# Editing a nanobody against a CobW C-terminal domain

The target is a CobW C-terminal domain-containing protein from Bacillota, possibly just one domain of it.

Target sequence: MHEAAVSRTVELRPPHPLSAGELEGIVSRLLLRLAEGLSIKGVVPGHIKAFVAEGEPYAAFSCTKPGKVVTRASKDWSGSVFLKPSLSLNVVVFGPAKDEVENLVEKCLVDLPQ

Starting nanobody sequence: QVQLVESGGGLVQAGGSLRLSCAVSGRIPSTYGMGWFRQAPGKEREFVATIMLALGETLYADSVKGRFTISRDTAKNMVFLQMNSLKIEDTALYYCAVLKYFGWVLEYRESDVEYWGQGTQVTVSS

Modelled complex:
């Protein structure tokens, strides 16, 4: 078995409050970057997911192939402003070594606001 | 100011069923999870099951998959653990828990728990 499962939770600290659209952009770019680094023959061999929330508003993001992120959000998400949202990232892939996945995840997370 | 009170524990024969309840006082953000941990004598507390409040996604320890079911009644502010096909190895003190993190990974730890209940004893006899 060569399943690698990595999860991380971070608090984003943008320099100014983010709209839902801005936050979606940040999270989508994160998942797409991970998908590009982990894909084999144009497909992620597993899943890459993120759950983003600040208080009650939340959105769940998933990516199973480069170029496509699916978002599912609470009713109050689009009208919310985000100051210090929490991001929980979950990556499960088959093939890459766990250390390889961990290193990529840490690299991508470092580039997030704060 | 969240308080958790478990009930429904007791003595049951192997192969039997038991339903644990957890009454929740106070408000839990929908972005949290709720779940159950258990502690057998001389062992560390171990994860049993969680339900993510926002999405309703569940996660189970391998040892209970297919036998245990976690559910929630939002109107009554309660969480349940239906335990079927009980084994002697399921004997433990069962704790209701509130978690800030959710269960897409296979590993939940005590450090992920923000609030604990007092526990309810489940004893499975042959």
């Amino acid at each position: 078995m060569h399943e690698a499962a990595v999860s991380r939770t971070v608090e984003l600290r943008p320099p100014h409050p983010l709209s839902a659209g801005e936050l979606e952009g940040i999270v989508s770019r994160l998942l797409l970057r991970l998908a590009e680094g982990l894909s084999i023959k144009g497909v992620v061999p597993g899943h890459i997911k993120a759950f983003v929330a600040e208080g009650e508003p939340y959105a769940a993001f998933s990516c199973t192939k480069p170029g496509k992120v699916v978002t599912r959000a609470s009713k109050d998400w689009s009208g919310s402003v985000f100051l210090k949202p929490s991001l929980s990232l979950n990556v499960v892939v088959f093939g890459p070594a766990k250390d390889e996945v961990e290193n990529l995840v840490e690299k991508c997370l470092v580039d997030l606001p704060q | 100011q969240v308080q958790l009170v478990e009930s429904g524990g007791g003595l049951v024969q192997a192969g039997g069923s038991l339903r644990l309840s957890c009454a929740v006082s106070g408000r839990i953000p929908s972005t949290y999870g709720m779940g159950w941990f258990r502690q057998a004598p001389g062992k560390e507390r171990e994860f049993v099951a969680t339900i993510m409040l926002a999405l309703g996604e569940t996660l189970y320890a391998d040892s209970v998959k297919g036998r245990f079911t976690i559910s929630r009644d939002t109107a009554k502010n309660m969480v349940f653990l239906q335990m079927n096909s009980l084994k002697i190895e399921d004997t433990a003190l069962y704790y209701c828990a509130v978690l800030k993190y959710f269960g897409w990974v296979l590993e939940y730890r005590e450090s992920d728990v923000e609030y604990w209940g007092q526990g309810t004893q489940v004893t499975v006899s042959s």

The site spans several target strands, which carry T9, K49, F51, Y58 and S88, and a loop from G55 to P57. All structures and binding outcomes here are computer predictions, not measurements.

Each candidate is compared with the reference, the best design so far. Residues are the nanobody's unless marked as the target's, and numbering is sequential rather than by an antibody scheme.

## 1. G103->F

Problem: G103 sits in CDR3, with no known contacts because the starting pose is uncertain. How does G103->F affect the predicted favourability of binding?

Solution: It goes down. The pose stays uncertain, so contacts offer no explanation.

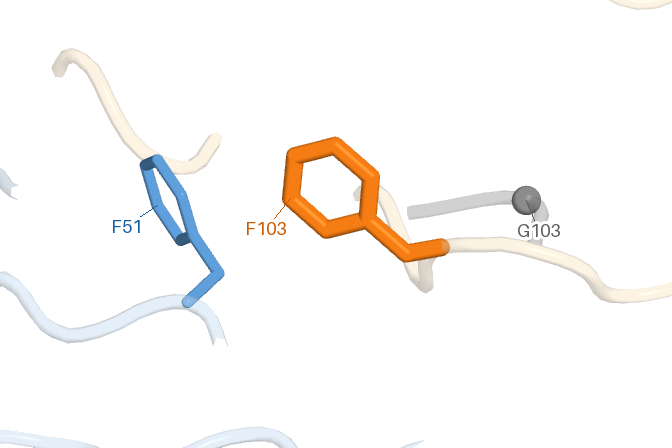
G103->F near target F51, with old side chains gray, new ones orange and target residues blue. Here and below, any dashes link polar atoms that lie close in one sampled model; the discussion ignores those that don't recur across predictions.

## 2. Y32->R

Problem: Y32, in CDR1, also has no known contacts. Is Y32->R likely to strengthen binding?

Solution: Yes, likely, and this becomes the reference. A credible pose emerges, yet R32 has no consistent partner on the target. The benefit may be indirect, perhaps through loop shape.

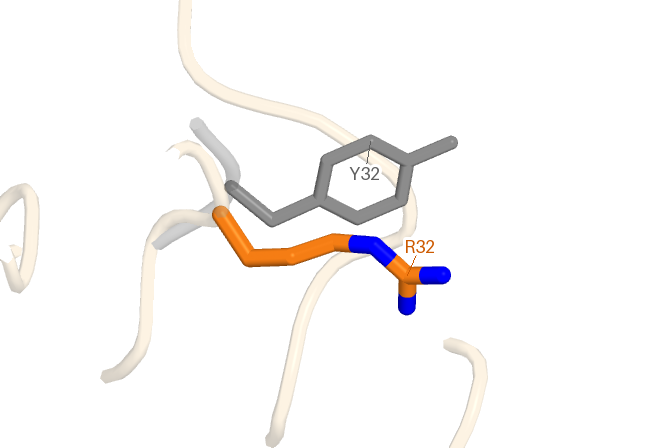
Y32->R, with no target residue close enough to draw.

## 3. F102->L

Problem: F102, in CDR3, grazes target F51. Is F102->L worth pursuing for binding?

Solution: Not for binding, which is predicted to stay about level, so the reference stands. The pose shifts: L102 rests against target F51 and S88, Y101 meets target T9, and L106 meets target A5. W104 loses a backbone hydrogen bond to target S88, perhaps cancelling those gains.

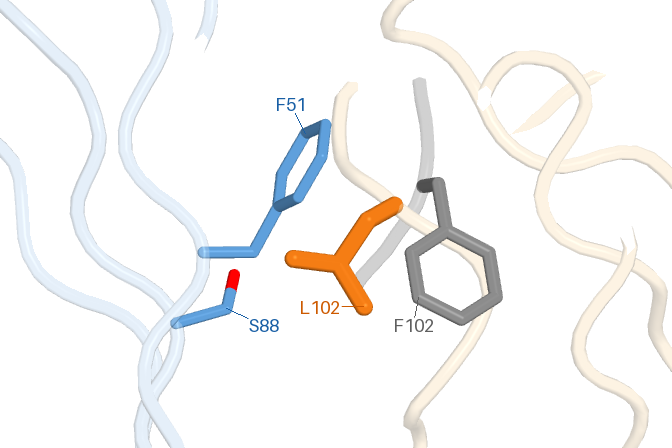
F102->L beside target F51 and S88.

## 4. T31->S, F102->N, G103->P

Problem: T31, in CDR1, lies against target F51, A53, E56 and Y58 and hydrogen-bonds to the target's G55 backbone. F102 grazes target F51, and G103 brushes target T9 and S88. Do these edits improve complementarity?

Solution: No, predicted binding worsens greatly, and no reliable pose remains. Threonine's missing methyl, the lost aromatic ring or proline's rigid backbone could each be responsible.

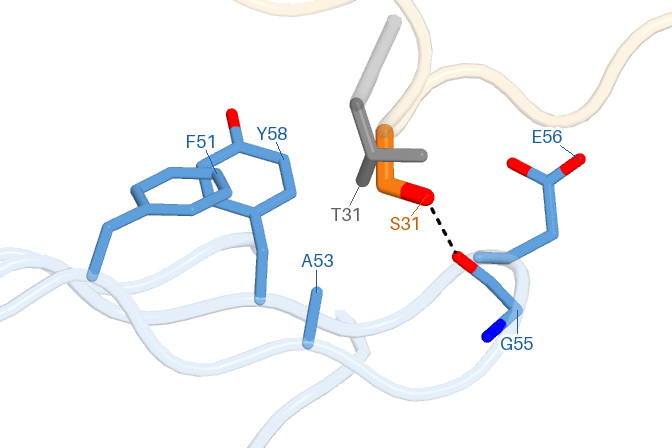
T31->S among target F51, A53, G55, E56 and Y58.

## 5. S30->R, F102->T

Problem: S30, in CDR1, only skims target Y58, as F102 does target F51. Are these edits good or bad news for binding?

Solution: Good news: predicted binding rises, and both carry forward. R30 forms salt bridges with target E56 and D76, hydrogen-bonds to that E56's backbone and leans on target Y58. T102 and A54 settle against target F51, while T31 leaves it and W104 lets go of target S88. Arginine plausibly suits the acidic patch, but either edit could explain the gain.

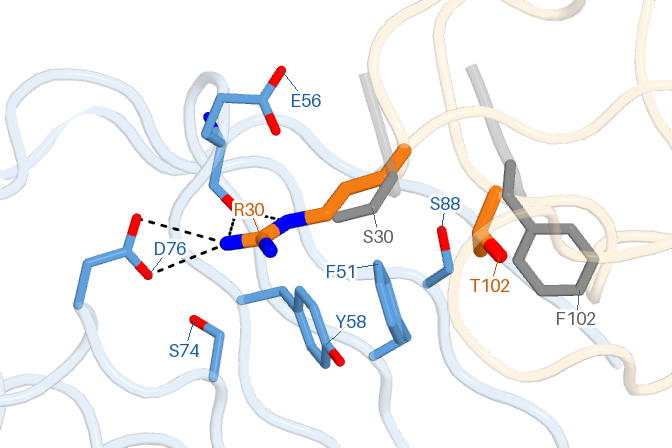
S30->R and F102->T with target F51, E56, Y58, D76 and S88.

## 6. L55->P, Y101->F, E107->I

Problem: L55, in CDR2, contacts target F51. In CDR3, Y101 contacts target T9, and E107 forms a salt bridge with target K98. Should this candidate be prioritized?

Solution: No, predicted binding falls sharply and the pose becomes uncertain. Proline may distort CDR2, and isoleucine cannot keep the salt bridge, but the causes are not separated.

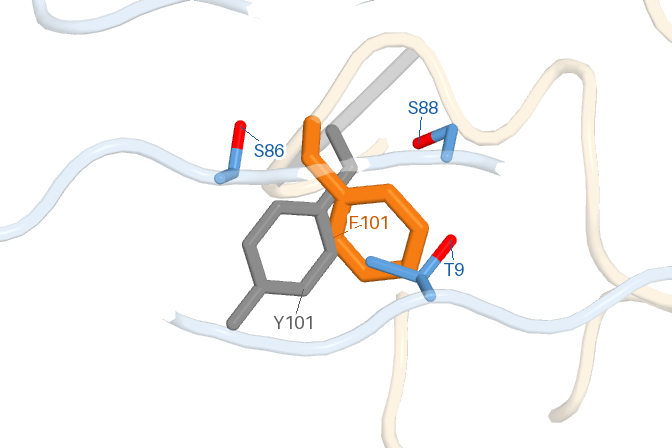
Y101->F laid onto the reference pose, near target T9, S86 and S88.

## 7. T31->N

Problem: T31 nestles against target A53, E56 and Y58 and hydrogen-bonds to the target's G55 backbone. How does T31->N affect the predicted favourability of binding?

Solution: It drops steeply. N31 contacts target F51 and A53 but lacks the hydrogen bond, and R30 loses target Y58 and its bond to the target's E56 backbone. The longer amide probably unseats CDR1.

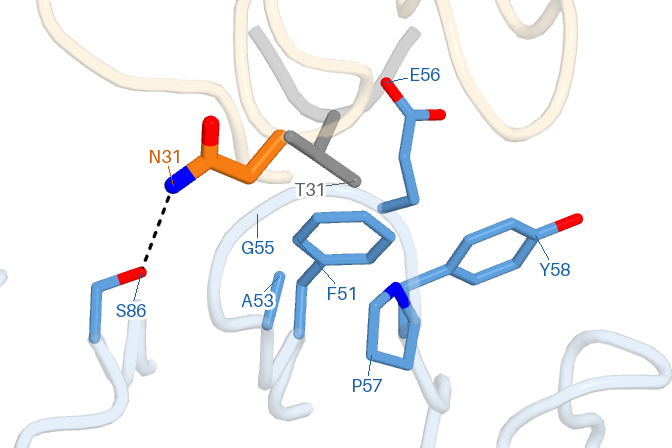
T31->N near target F51, A53, G55, E56 and Y58.

## 8. T31->L

Problem: The reference retains T31, with the same packing and bond to target G55. Is T31->L likely to strengthen binding?

Solution: No, it probably weakens it greatly, leaving no dependable pose. Leucine is larger and has no hydroxyl. Alongside the serine and asparagine candidates, this suggests that threonine's shape and hydroxyl both matter.

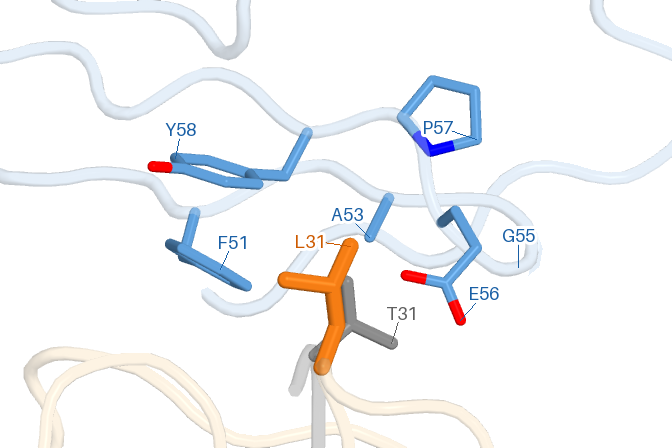
T31->L near target A53, G55, E56 and Y58.

## 9. R30->H

Problem: R30 pairs with target E56 and D76, bonds to that E56's backbone and leans on target Y58. Is R30->H worth pursuing?

Solution: No, it is predicted to bind worse. H30 hydrogen-bonds to target E56 and still contacts target Y58, but both salt bridges vanish. A mostly neutral ring seems to give up the charge while remaining bulky.

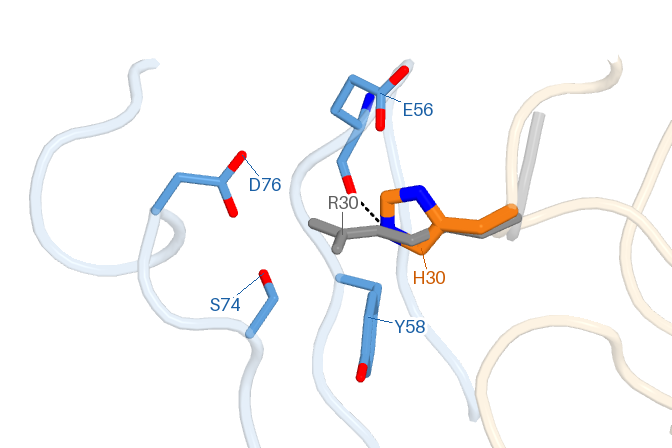
R30->H beside target E56, Y58 and D76.

## 10. R30->Y

Problem: R30 still links target E56, Y58 and D76. Does R30->Y improve complementarity?

Solution: No, predicted binding worsens greatly, and the pose is unresolved. A larger, uncharged ring may be harder still to fit beside the target loop.

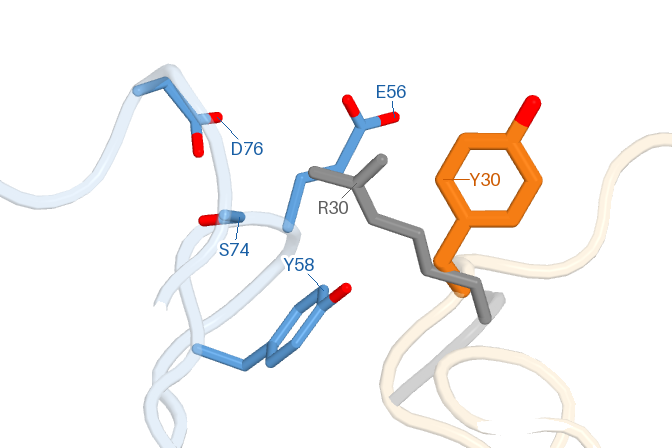
R30->Y beside target E56, Y58 and D76.

## 11. R30->M, L106->F, E107->K

Problem: R30 holds target E56, Y58 and D76, L106 in CDR3 grazes target S7, and E107 pairs with target K98. Are these edits good or bad news?

Solution: Bad news: predicted binding suffers. F106 spreads over target A5, V6, S7 and V92, T31 packs against target G55, and W104 regains its bond to target S88. However, M30 only skims target E56 and Y58, and K107 has no stable partner. The lost polar interactions may outweigh the gains.

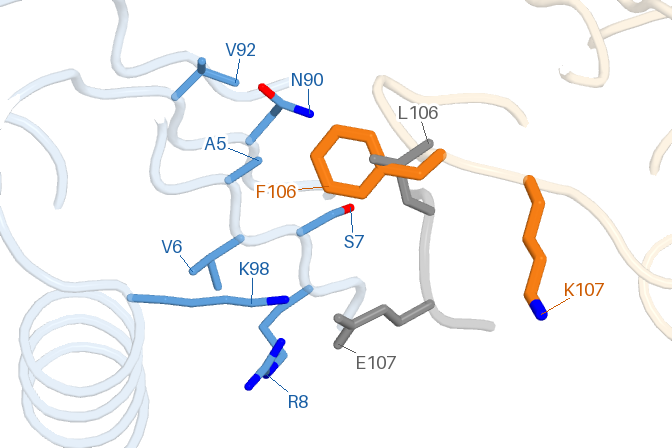
L106->F and E107->K near target A5, V6, S7, V92 and K98.

## 12. Y101->F

Problem: Y101 rests on target T9. Should Y101->F on its own be prioritized?

Solution: Yes, predicted binding rises, making this the reference. F101 keeps target T9, T31 packs against target G55, and L106 settles on target V6 and S7, although E57 loses a salt bridge to target K49. Dropping the hydroxyl may let the ring sit more comfortably. Candidate 6's decline therefore probably came from its other edits.

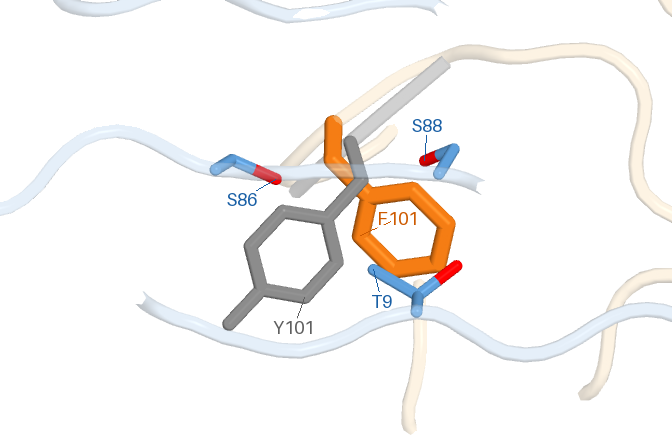
Y101->F near target T9, S86 and S88.

## 13. E57->P, T102->S

Problem: E57, in CDR2, brushes target K49. T102 contacts target F51 and makes a backbone hydrogen bond to target S88. How do these edits affect the predicted favourability of binding?

Solution: It falls a long way, with no trustworthy pose. Proline removes a charge and constrains CDR2, while serine offers less packing surface. Either could matter.

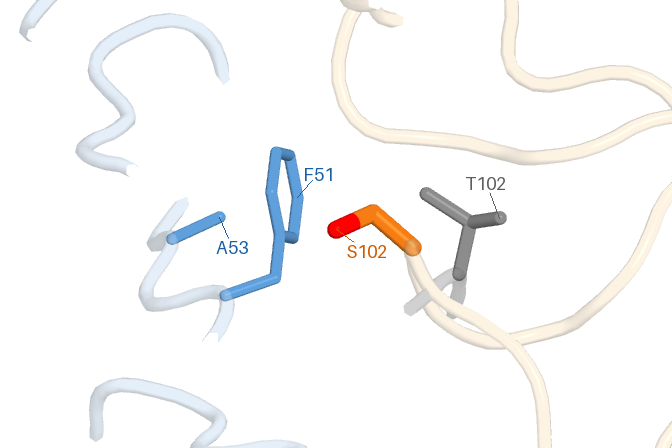
T102->S laid onto the reference pose, near target F51 and A53.

## 14. A54->R, L106->I

Problem: A54, in CDR2, sits against target F51 and Y58. L106 lines target A5, V6 and S7, with a backbone hydrogen bond to the last. Are these edits likely to strengthen binding?

Solution: No, they probably weaken it severely, and the pose is lost. Arginine may crowd the target's rings, though isoleucine's different branching could also disturb CDR3.

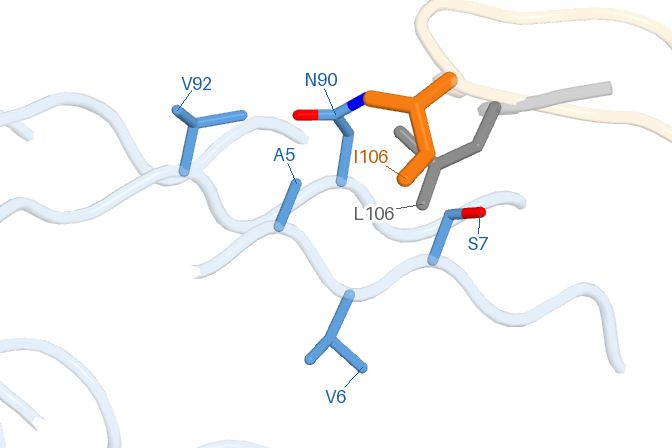
L106->I near target A5, V6, S7, N90 and V92.

## 15. R30->S, T102->L, G103->F

Problem: R30 engages target E56, Y58 and D76. T102 contacts target F51 and bonds to target S88, while G103 grazes both. Is this candidate worth pursuing?

Solution: Yes, it is predicted to bind better and becomes the reference. S30 hydrogen-bonds to target E56 through both side chain and backbone, so the salt bridges are dispensable here. L102 only brushes target T9 and S88, while F103 covers target F51 and S88. T31 regains target F51, L55 trades target Y58 for A60, and E57 pairs with target K49 again.

The new ring may supply packing that glycine cannot. Since G103->F alone lowered the prediction in candidate 1, its value seems to depend on the other edits.

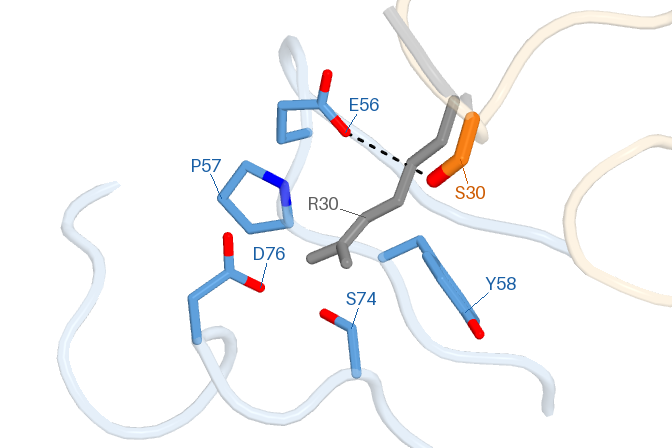
R30->S beside target E56, Y58 and D76.

## 16. L55->W, L102->H, W104->L

Problem: L55 contacts target F51 and A60, and L102 brushes target T9 and S88. W104, in CDR3, lies across target K49, A50, F51, S88, L89 and N90, its backbone bonded to target S7. Do these edits improve complementarity?

Solution: No, predicted binding worsens greatly, without a credible pose. Leucine probably cannot cover tryptophan's footprint, though bulk at 55 or polarity at 102 may contribute.

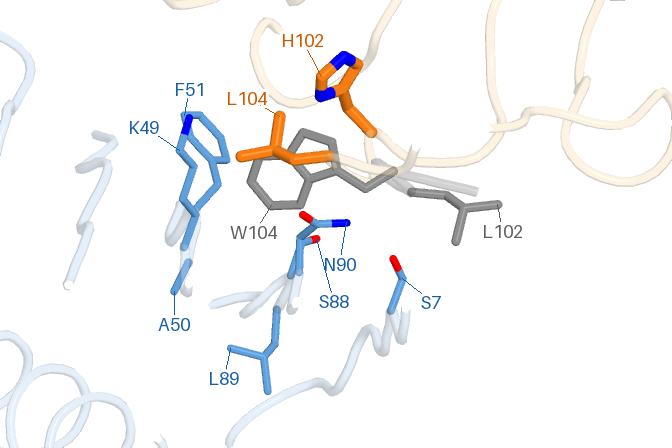
W104->L and L102->H near target S7, K49, F51, S88 and N90.

## 17. F103->N

Problem: F103 covers target F51 and S88. Is F103->N good or bad news?

Solution: Bad news: predicted binding suffers heavily. N103 merely skims target S7 and N90. L102 moves onto target F51 and V105 onto target N90 and V92, but S30 loses its backbone bond, A54 leaves target F51 and L55 leaves target A60. The ring apparently helps seat all three loops.

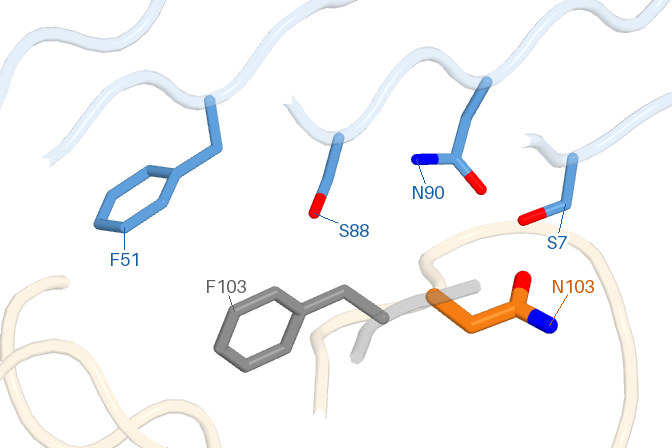
F103->N near target S7, F51, S88 and N90.

## What this target wants

Candidate 15 is the best overall, with a confidently modelled interface and far better predicted binding than the start. It carries Y32->R, Y101->F, F102->L and G103->F, with serine restored at 30.

Final sequence: QVQLVESGGGLVQAGGSLRLSCAVSGRIPSTRGMGWFRQAPGKEREFVATIMLALGETLYADSVKGRFTISRDTAKNMVFLQMNSLKIEDTALYYCAVLKFLFWVLEYRESDVEYWGQGTQVTVSS

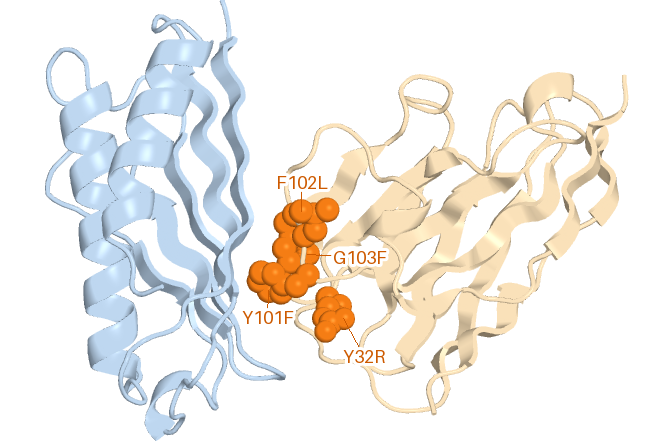
The final complex, with the target pale blue, the nanobody pale orange and side chains that differ from the start as orange spheres.

The predictions favor a hydrophobic cluster around target F51. CDR3 supplies the aromatic F101, F103 and W104, while CDR2 adds M52, A54 and L55, with the acidic E57 facing target K49. In CDR1 they favor threonine at 31 against target G55, a hydrogen-bonding serine or arginine at 30 beside target E56, and arginine at 32 despite its lack of steady contact.

They disfavor replacing T31, putting rings at 30 and swapping F103 for a small polar residue. Prolines in CDR2 or CDR3, bulk at 54 or 55 and the loss of W104 also look best avoided, although those edits appear only in combinations.